The target is glutaredoxin.

Target sequence: MQTLLVKKMQAVIYSNGSQECERMAALLESLGGEFLEYKLNKHFTQRSFENEFGEGATYPQVSLGYKHVGNMHDTLHFLQEKGMLVGQ

Starting minibinder: MTKEELVRYIFEVENNGRLRLEEYYDEEDGGRVSYMAEMAFRLAQLGDSPAEIIRRVIRTYEILRNDFPDFFSERDLRRIERRIRLYRRVLRRQ

The two are predicted to dock like this:
Amino acid sequence: MQTLLVKKMQAVIYSNGSQECERMAALLESLGGEFLEYKLNKHFTQRSFENEFGEGATYPQVSLGYKHVGNMHDTLHFLQEKGMLVGQ
Amino acid sequence: MTKEELVRYIFEVENNGRLRLEEYYDEEDGGRVSYMAEMAFRLAQLGDSPAEIIRRVIRTYEILRNDFPDFFSERDLRRIERRIRLYRRVLRRQ
């Protein structure tokens, strides 16, 4: 059980360096699993970002485990729905 | 306080007494287990000390309060503050 939980908590963020991206990255890193940060124009291009997430997609974009969750608001909502942030 | 006692305490606090550590199962989408409790359990399994575990829980709550306050209701922010104070008291005893 414990080993499987650790393996499932990979967090990936696609960041453009904005303050919102930095705050989200700090939160995801604090959660204690694997954390991967990809930065615009260092690891990916705006074109590839839009091809992957759609034209008009906002920063950041986040995946938890192997599931794309969405932007910052989507990610906070997802974590709260799982009972992950503040108790229910 | 031993590491096991600490993790059990965090489970009780974070799940509002609804789930004991002995009842914990790895459910992907169950929603029964607070992520903070899962994190504490994971850190303990990885060998972190009681103080390191408590500091991480406090740090995560501080990030939520300081960087994402607009996401939370006033009630949730008060709960976060209470938990930070609670865990700081526990940390001082380590």

Every structure and binding outcome here comes from computational prediction, not measurement.

## Variant 1: R42Q/F71R

R42Q/F71R was predicted to impair binding severely. In the parent, the best design so far, binder Arg42 touched target Val6 and hydrogen-bonded to the Leu31 backbone. Binder Phe71, in a loop, lay against target His73, Leu76, His77, Gln80 and Leu85. A charge may suit that partly greasy patch poorly, but the variant could not be placed reliably on the target, and neither substitution was tested alone.

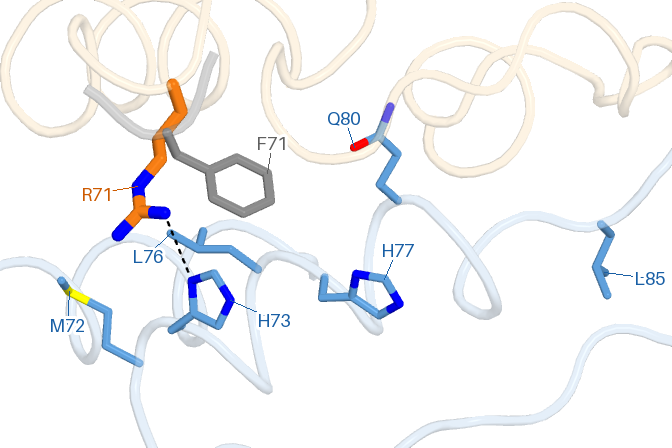
F71R beside target Met72, His73, Leu76, His77, Gln80 and Leu85, with the old side chain gray, the new one orange and target residues blue. Dashes in these pictures mark polar contacts in a single prediction; the discussion ignores those that don't recur across predictions.

## Variant 2: I63T

The computed verdict on I63T: probably a worse binder. Ile63, in the binder's fourth helix, covered target Ala26 and Leu27. Threonine kept only Leu27, and the salt bridge from binder Asp67 to target Arg23 disappeared. A smaller, more polar side chain presumably covered this hydrophobic stretch of helix less well.

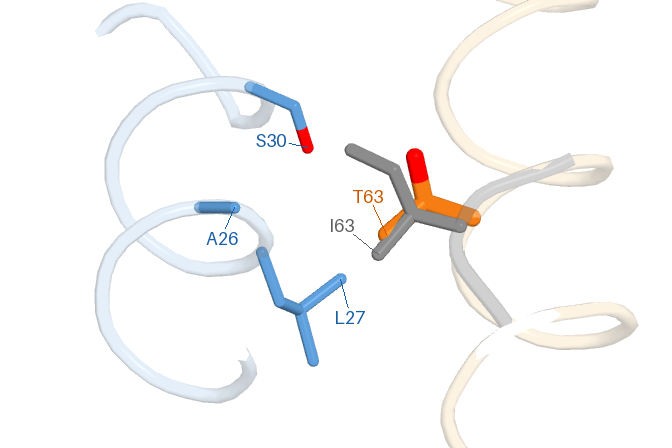
I63T with target Ala26, Leu27 and Ser30.

## Variant 3: D26E/F72P

D26E/F72P was likely a wash. In the binder's loops, position 26 lost a faint contact with target Leu5, while Pro72 gave up phenylalanine's packing against target Leu85 and Val86 and only grazed Gln80. Elsewhere, binder Tyr35 changed partners and binder Asn16 gained a hydrogen bond to the target's Val86 backbone, rearrangements that may have offset the losses. The parent stayed.

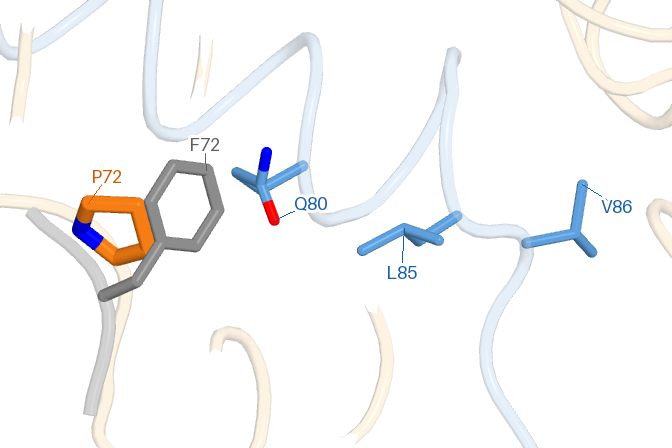
F72P with target Gln80, Leu85 and Val86.

## Variant 4: E14P/E28V

Computed for E14P/E28V: essentially unaltered binding. Neither glutamate, in the binder's first and second helices, had a steady target contact. Val28 had none either, and Pro14 only brushed target Gln88. Although proline often disrupts helices, the pair seemed tolerated. It was not kept.

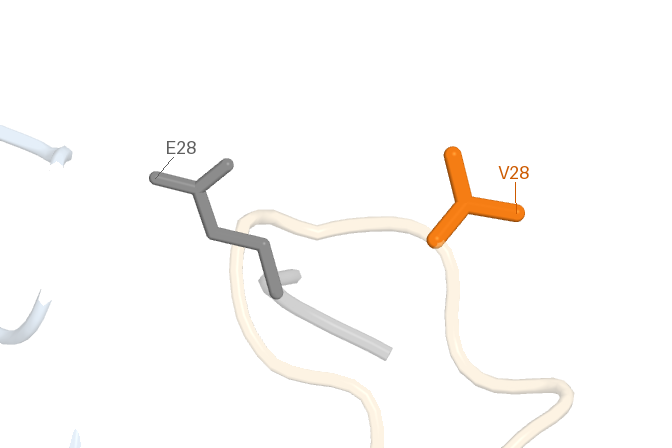
E28V, with the old binder overlaid on the new pose and no target residue near enough to draw.

## Variant 5: F72R

F72R was predicted to weaken binding. Arginine in this binder loop still reached target Leu85 but lost Val86, and binder Asp67 lost its salt bridge to target Arg23. A charged side chain may be a poor partner for leucine and valine, though the proline variant suggested that this packing could be spared in some settings.

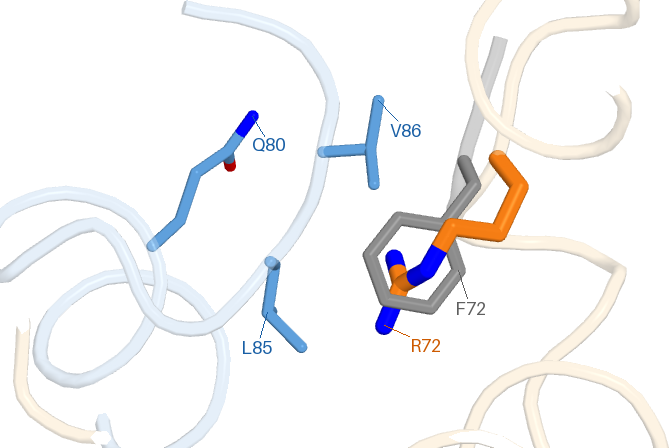
F72R with target Gln80, Leu85 and Val86.

## Variant 6: R79W

The call on R79W: probably a neutral change. Tryptophan in the binder's fifth helix preserved arginine's contact with target Val86 but not its hydrogen bond to the Gly87 backbone. The bridge between binder Asp67 and target Arg23 also went, suggesting that neither polar link was essential. The parent was retained.

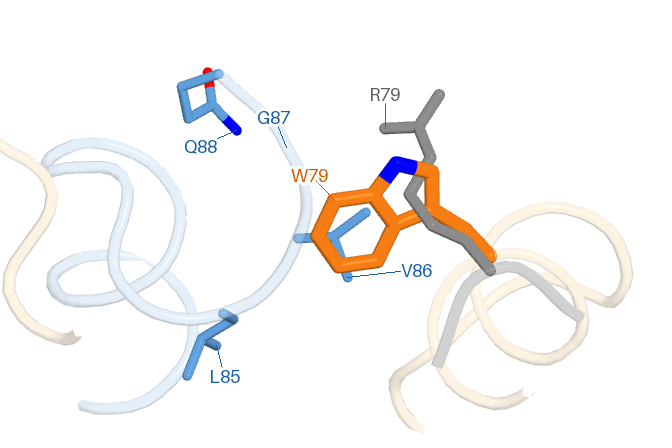
R79W with target Leu85, Val86, Gly87 and Gln88.

## Variant 7: Y24F/L46A

Y24F/L46A was likely an improvement. Tyr24, in a binder loop, had only skimmed target Leu5, whereas phenylalanine settled against both Leu4 and Leu5. Binder Phe41 also picked up target Val6. Removing the hydroxyl plausibly suited this hydrophobic segment near the target's N-terminus. Binder position 46, in the third helix, had no steady target contact before or after, but an indirect contribution cannot be excluded. Both substitutions went into the new parent.

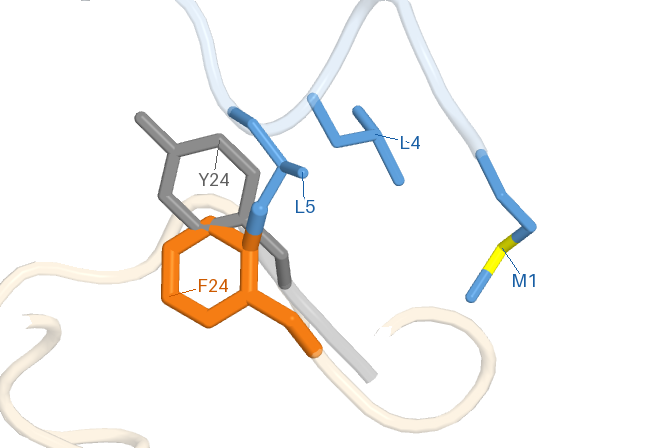
Y24F with target Met1, Leu4 and Leu5.

## Variant 8: Y35R/I63L

For Y35R/I63L, the computation gave weaker binding. Tyr35, in the binder's third helix, had rested against target Leu31, Leu79, Gly83, Met84 and Leu85. Arginine kept Leu31 and Met84, adding target Met9 and a hydrogen bond to the Gly32 backbone. Binder Leu63 only grazed target Ala26, Leu27 and Ser30, where isoleucine had packed against the first two. Either the lost ring or the altered branching could have been responsible.

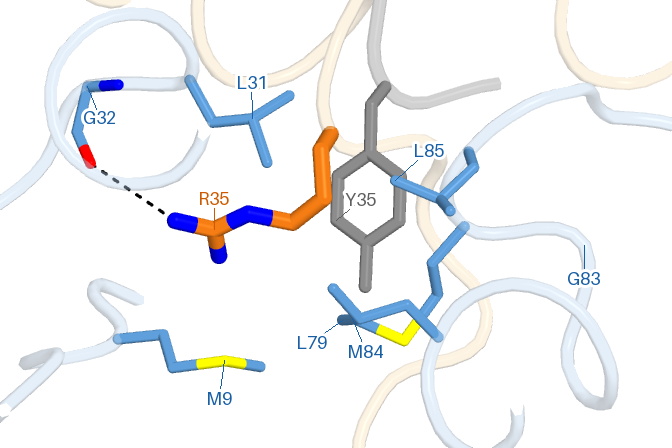
Y35R with target Met9, Leu31, Gly32, Leu79, Gly83, Met84 and Leu85.

## Variant 9: D67F

D67F was predicted to improve binding. Asp67, in the binder's fourth helix, had both touched target Arg23 and formed a salt bridge with it. Phenylalanine kept the contact without the charge pairing, and binder Tyr35 gained a hydrogen bond to the target's Leu31 backbone. Arginine offers a hydrocarbon stem and a flat charged group, both good partners for an aromatic ring, which may have been worth more than the bridge. D67F joined Y24F/L46A in the parent.

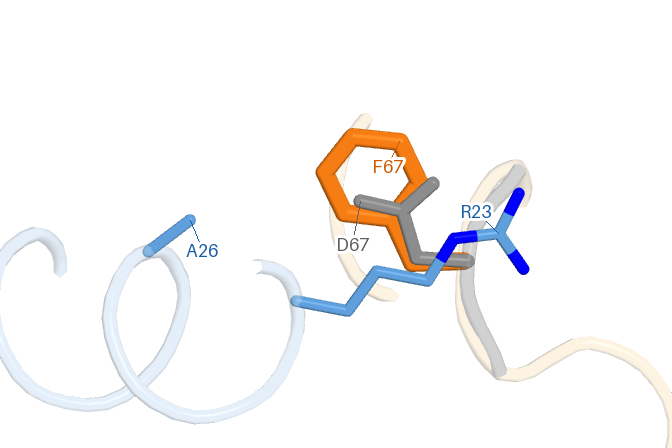
D67F with target Arg23 and Ala26.

## Variant 10: E14D/Y35I

The computed verdict on E14D/Y35I: probably a much worse binder. Binder Ile35 touched target Leu31 and Leu79, but lacked tyrosine's contact with Met84 and the hydrogen bonds to the Leu31 and Gly83 backbones. Isoleucine has neither tyrosine's reach nor its hydroxyl. Binder position 14 had no steady target contact in either form, but the pair could not show which substitution was costly.

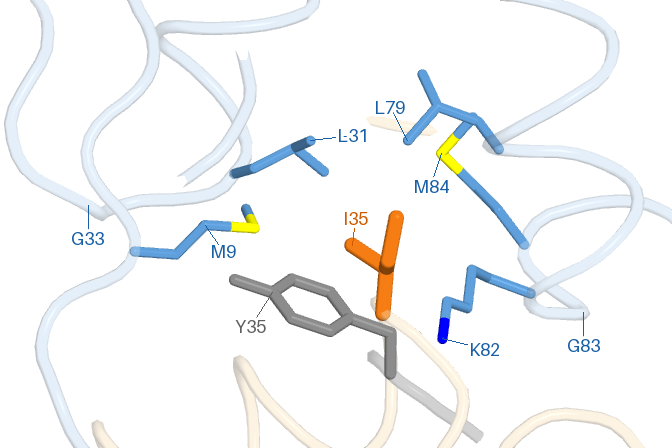
Y35I with target Met9, Leu31, Gly33, Leu79, Lys82, Gly83 and Met84.

## Variant 11: E14D

E14D alone was likely a major setback, so the previous result could not be pinned on Y35I. Neither acid at binder position 14 held a steady target contact. However, binder Phe24 lost target Leu4, and binder Tyr35 lost its backbone hydrogen bond with target Gly83. Aspartate favors helices less than glutamate does, but proline had been tolerated here in an earlier parent, leaving the size of the drop unexplained.

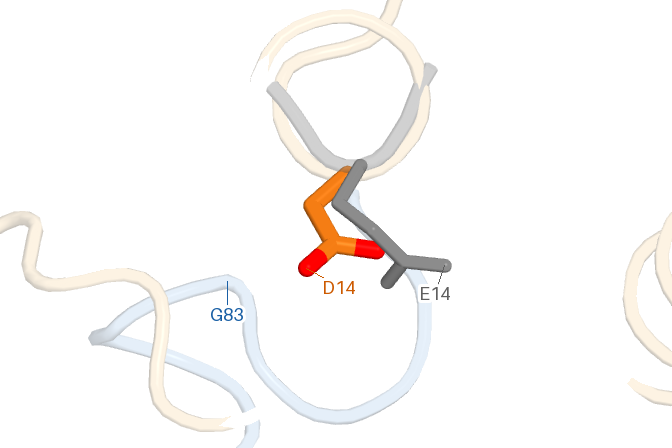
E14D with target Gly83, the old binder overlaid on the new pose.

## Variant 12: L6A

Computed for L6A: weaker binding to the target. This position in the binder's first helix had no lasting target contact as either residue. Binder Arg83 gained a hydrogen bond to the target's Gly87 backbone, while binder Tyr35 lost its bond to target Gly83. Trimming the leucine may have loosened the binder's own packing.

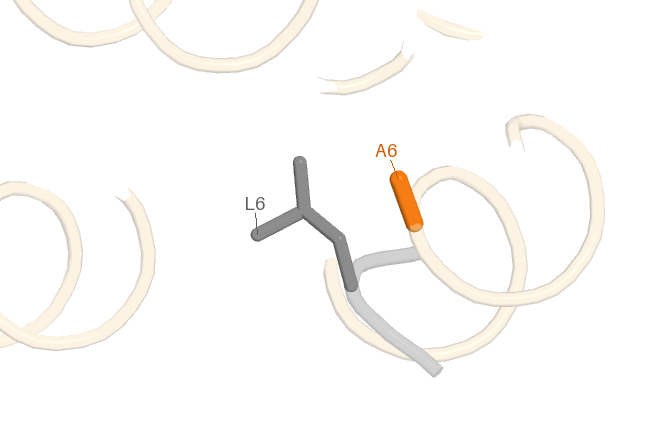
L6A, with no target residue near enough to draw.

## Variant 13: G31E

G31E was predicted to impair binding. Gly31, in the binder's second helix, had scarcely reached target Lys7, and glutamate formed a salt bridge with it. Meanwhile, the backbone bond between binder Tyr35 and target Gly83 disappeared. Salt bridges must compete with water, and this one may not have repaid the loss of glycine's small size and flexibility.

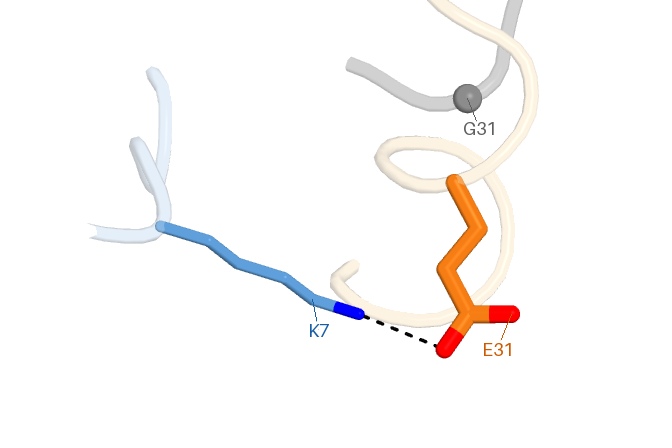
G31E with target Lys7.

## Variant 14: E14D/V33A

The prediction for E14D/V33A: probably a worse binder. Neither position had a steady target contact in the parent. Binder Asp14 now brushed target Gly87, and Ala33, in a binder loop, brushed target Gly83 and Met84. The backbone bond to target Gly83 passed from binder Tyr35 to binder Gly31, and binder Phe24 lost target Leu4. The drop was milder than with E14D alone, so V33A may have partly compensated.

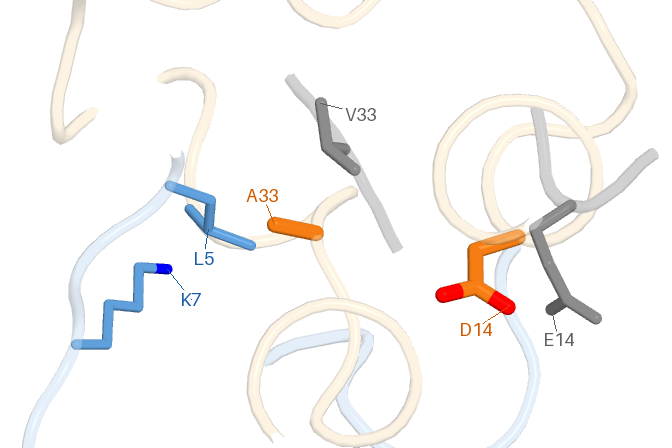
E14D/V33A with target Leu5 and Lys7.

## Variant 15: F72Q

F72Q was likely a large step backward. Binder Phe72 had nestled against target Leu85 and Val86, while glutamine managed only a glancing contact with Val86. As with arginine, a polar group seemed a poor replacement beside these hydrophobic residues, despite new contacts elsewhere.

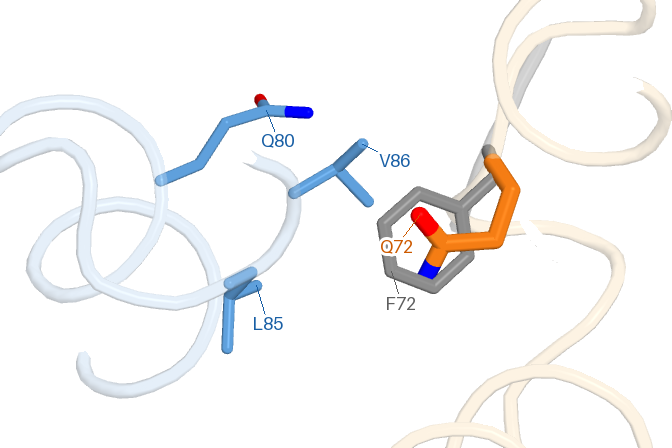
F72Q with target Gln80, Leu85 and Val86.

## Variant 16: D76S

For D76S, the prediction was weaker binding. Asp76, in the binder's fifth helix, lightly touched target Gln80, Val86 and Gln88, and serine was similarly marginal against Val86 and Gly87. These faint contacts explain little, although binder Tyr35 again lost its backbone bond with target Gly83.

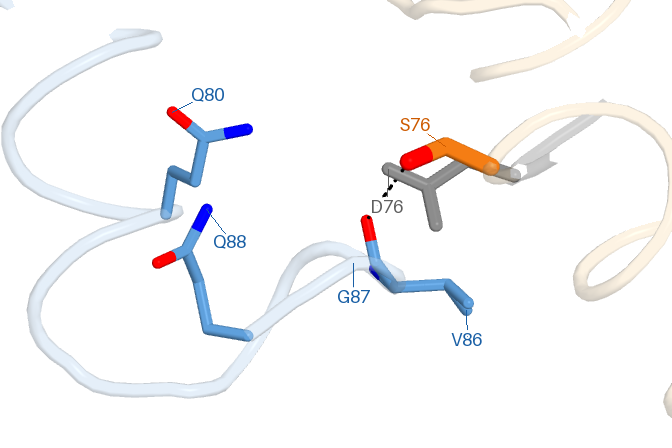
D76S with target Gln80, Val86, Gly87 and Gln88.

## Variant 17: N16G

N16G was predicted to weaken binding. Asn16, in a binder loop, just reached target Gln88, and glycine made no steady contact. So small a loss hardly accounts for the result, though glycine may also have made the loop floppier.

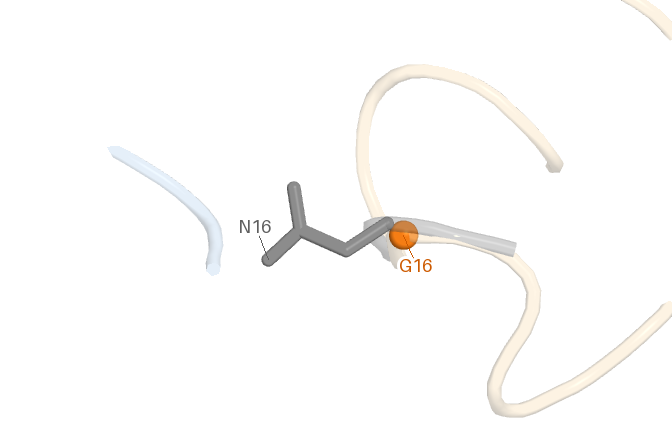
N16G, with the old binder overlaid on the new pose and no target residue near enough to draw.

## Variant 18: N16Y

The computed verdict on N16Y: probably a worse binder. Tyrosine made fuller contact with target Gln88 than asparagine had, but binder Tyr35 lost its hydrogen bond to the target's Leu31 backbone. Since both a smaller and a larger residue fared worse, asparagine may have helped set the shape of this binder loop.

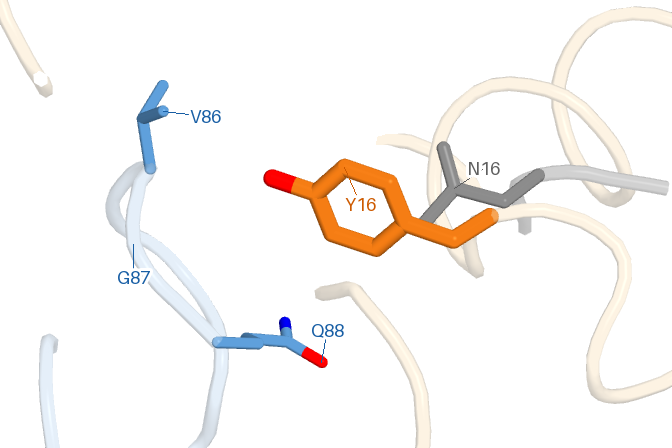
N16Y with target Val86, Gly87 and Gln88.

## The final design and what the target wants

The best design was variant 9, carrying Y24F/L46A/D67F. It was predicted to bind far better than the start, with a confidently modelled interface.

Final sequence: MTKEELVRYIFEVENNGRLRLEEFYDEEDGGRVSYMAEMAFRLAQAGDSPAEIIRRVIRTYEILRNFFPDFFSERDLRRIERRIRLYRRVLRRQ

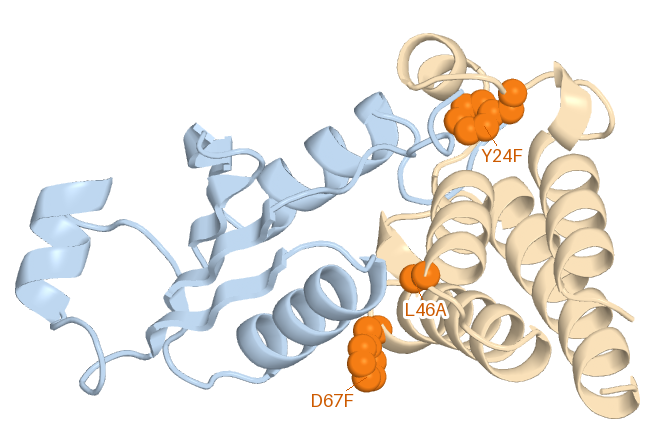
The final complex, with the target pale blue, the binder pale orange and the Y24F/L46A/D67F side chains as orange spheres.

The predictions favor a broad hydrophobic surface with several aromatic rings. Binder Met39, Ile63, Leu64 and Phe68 covered the target helix running through Arg23, Leu27 and Leu31, while binder Thr60 hydrogen-bonded to target Ser30. Of those binder residues, only Ile63 was varied, and it did better than threonine. Beside target Arg23, the predictions prefer phenylalanine to aspartate at binder position 67, the only gain traced to a single substitution.

Toward the target's C-terminus, the favored design set binder Phe71 against target Leu76, His77 and Gln80, and binder Phe72 against target Leu85 and Val86. At the N-terminus, binder Phe24 and Phe41 supplied nonpolar rings for target Leu4 and Val6. Binder Tyr35 combined packing with hydrogen bonds to the target's Leu31 and Gly83 backbones. Many predicted setbacks lost one of those bonds, although Tyr35 was never changed alone.

On the binder, the predictions argue against arginine or glutamine at position 72 and against replacing Gly31 with glutamate to gain a salt bridge. They also favor keeping Leu6, Asn16 and Asp76 and avoiding aspartate at position 14: a residue with little or no target contact was not necessarily free to change.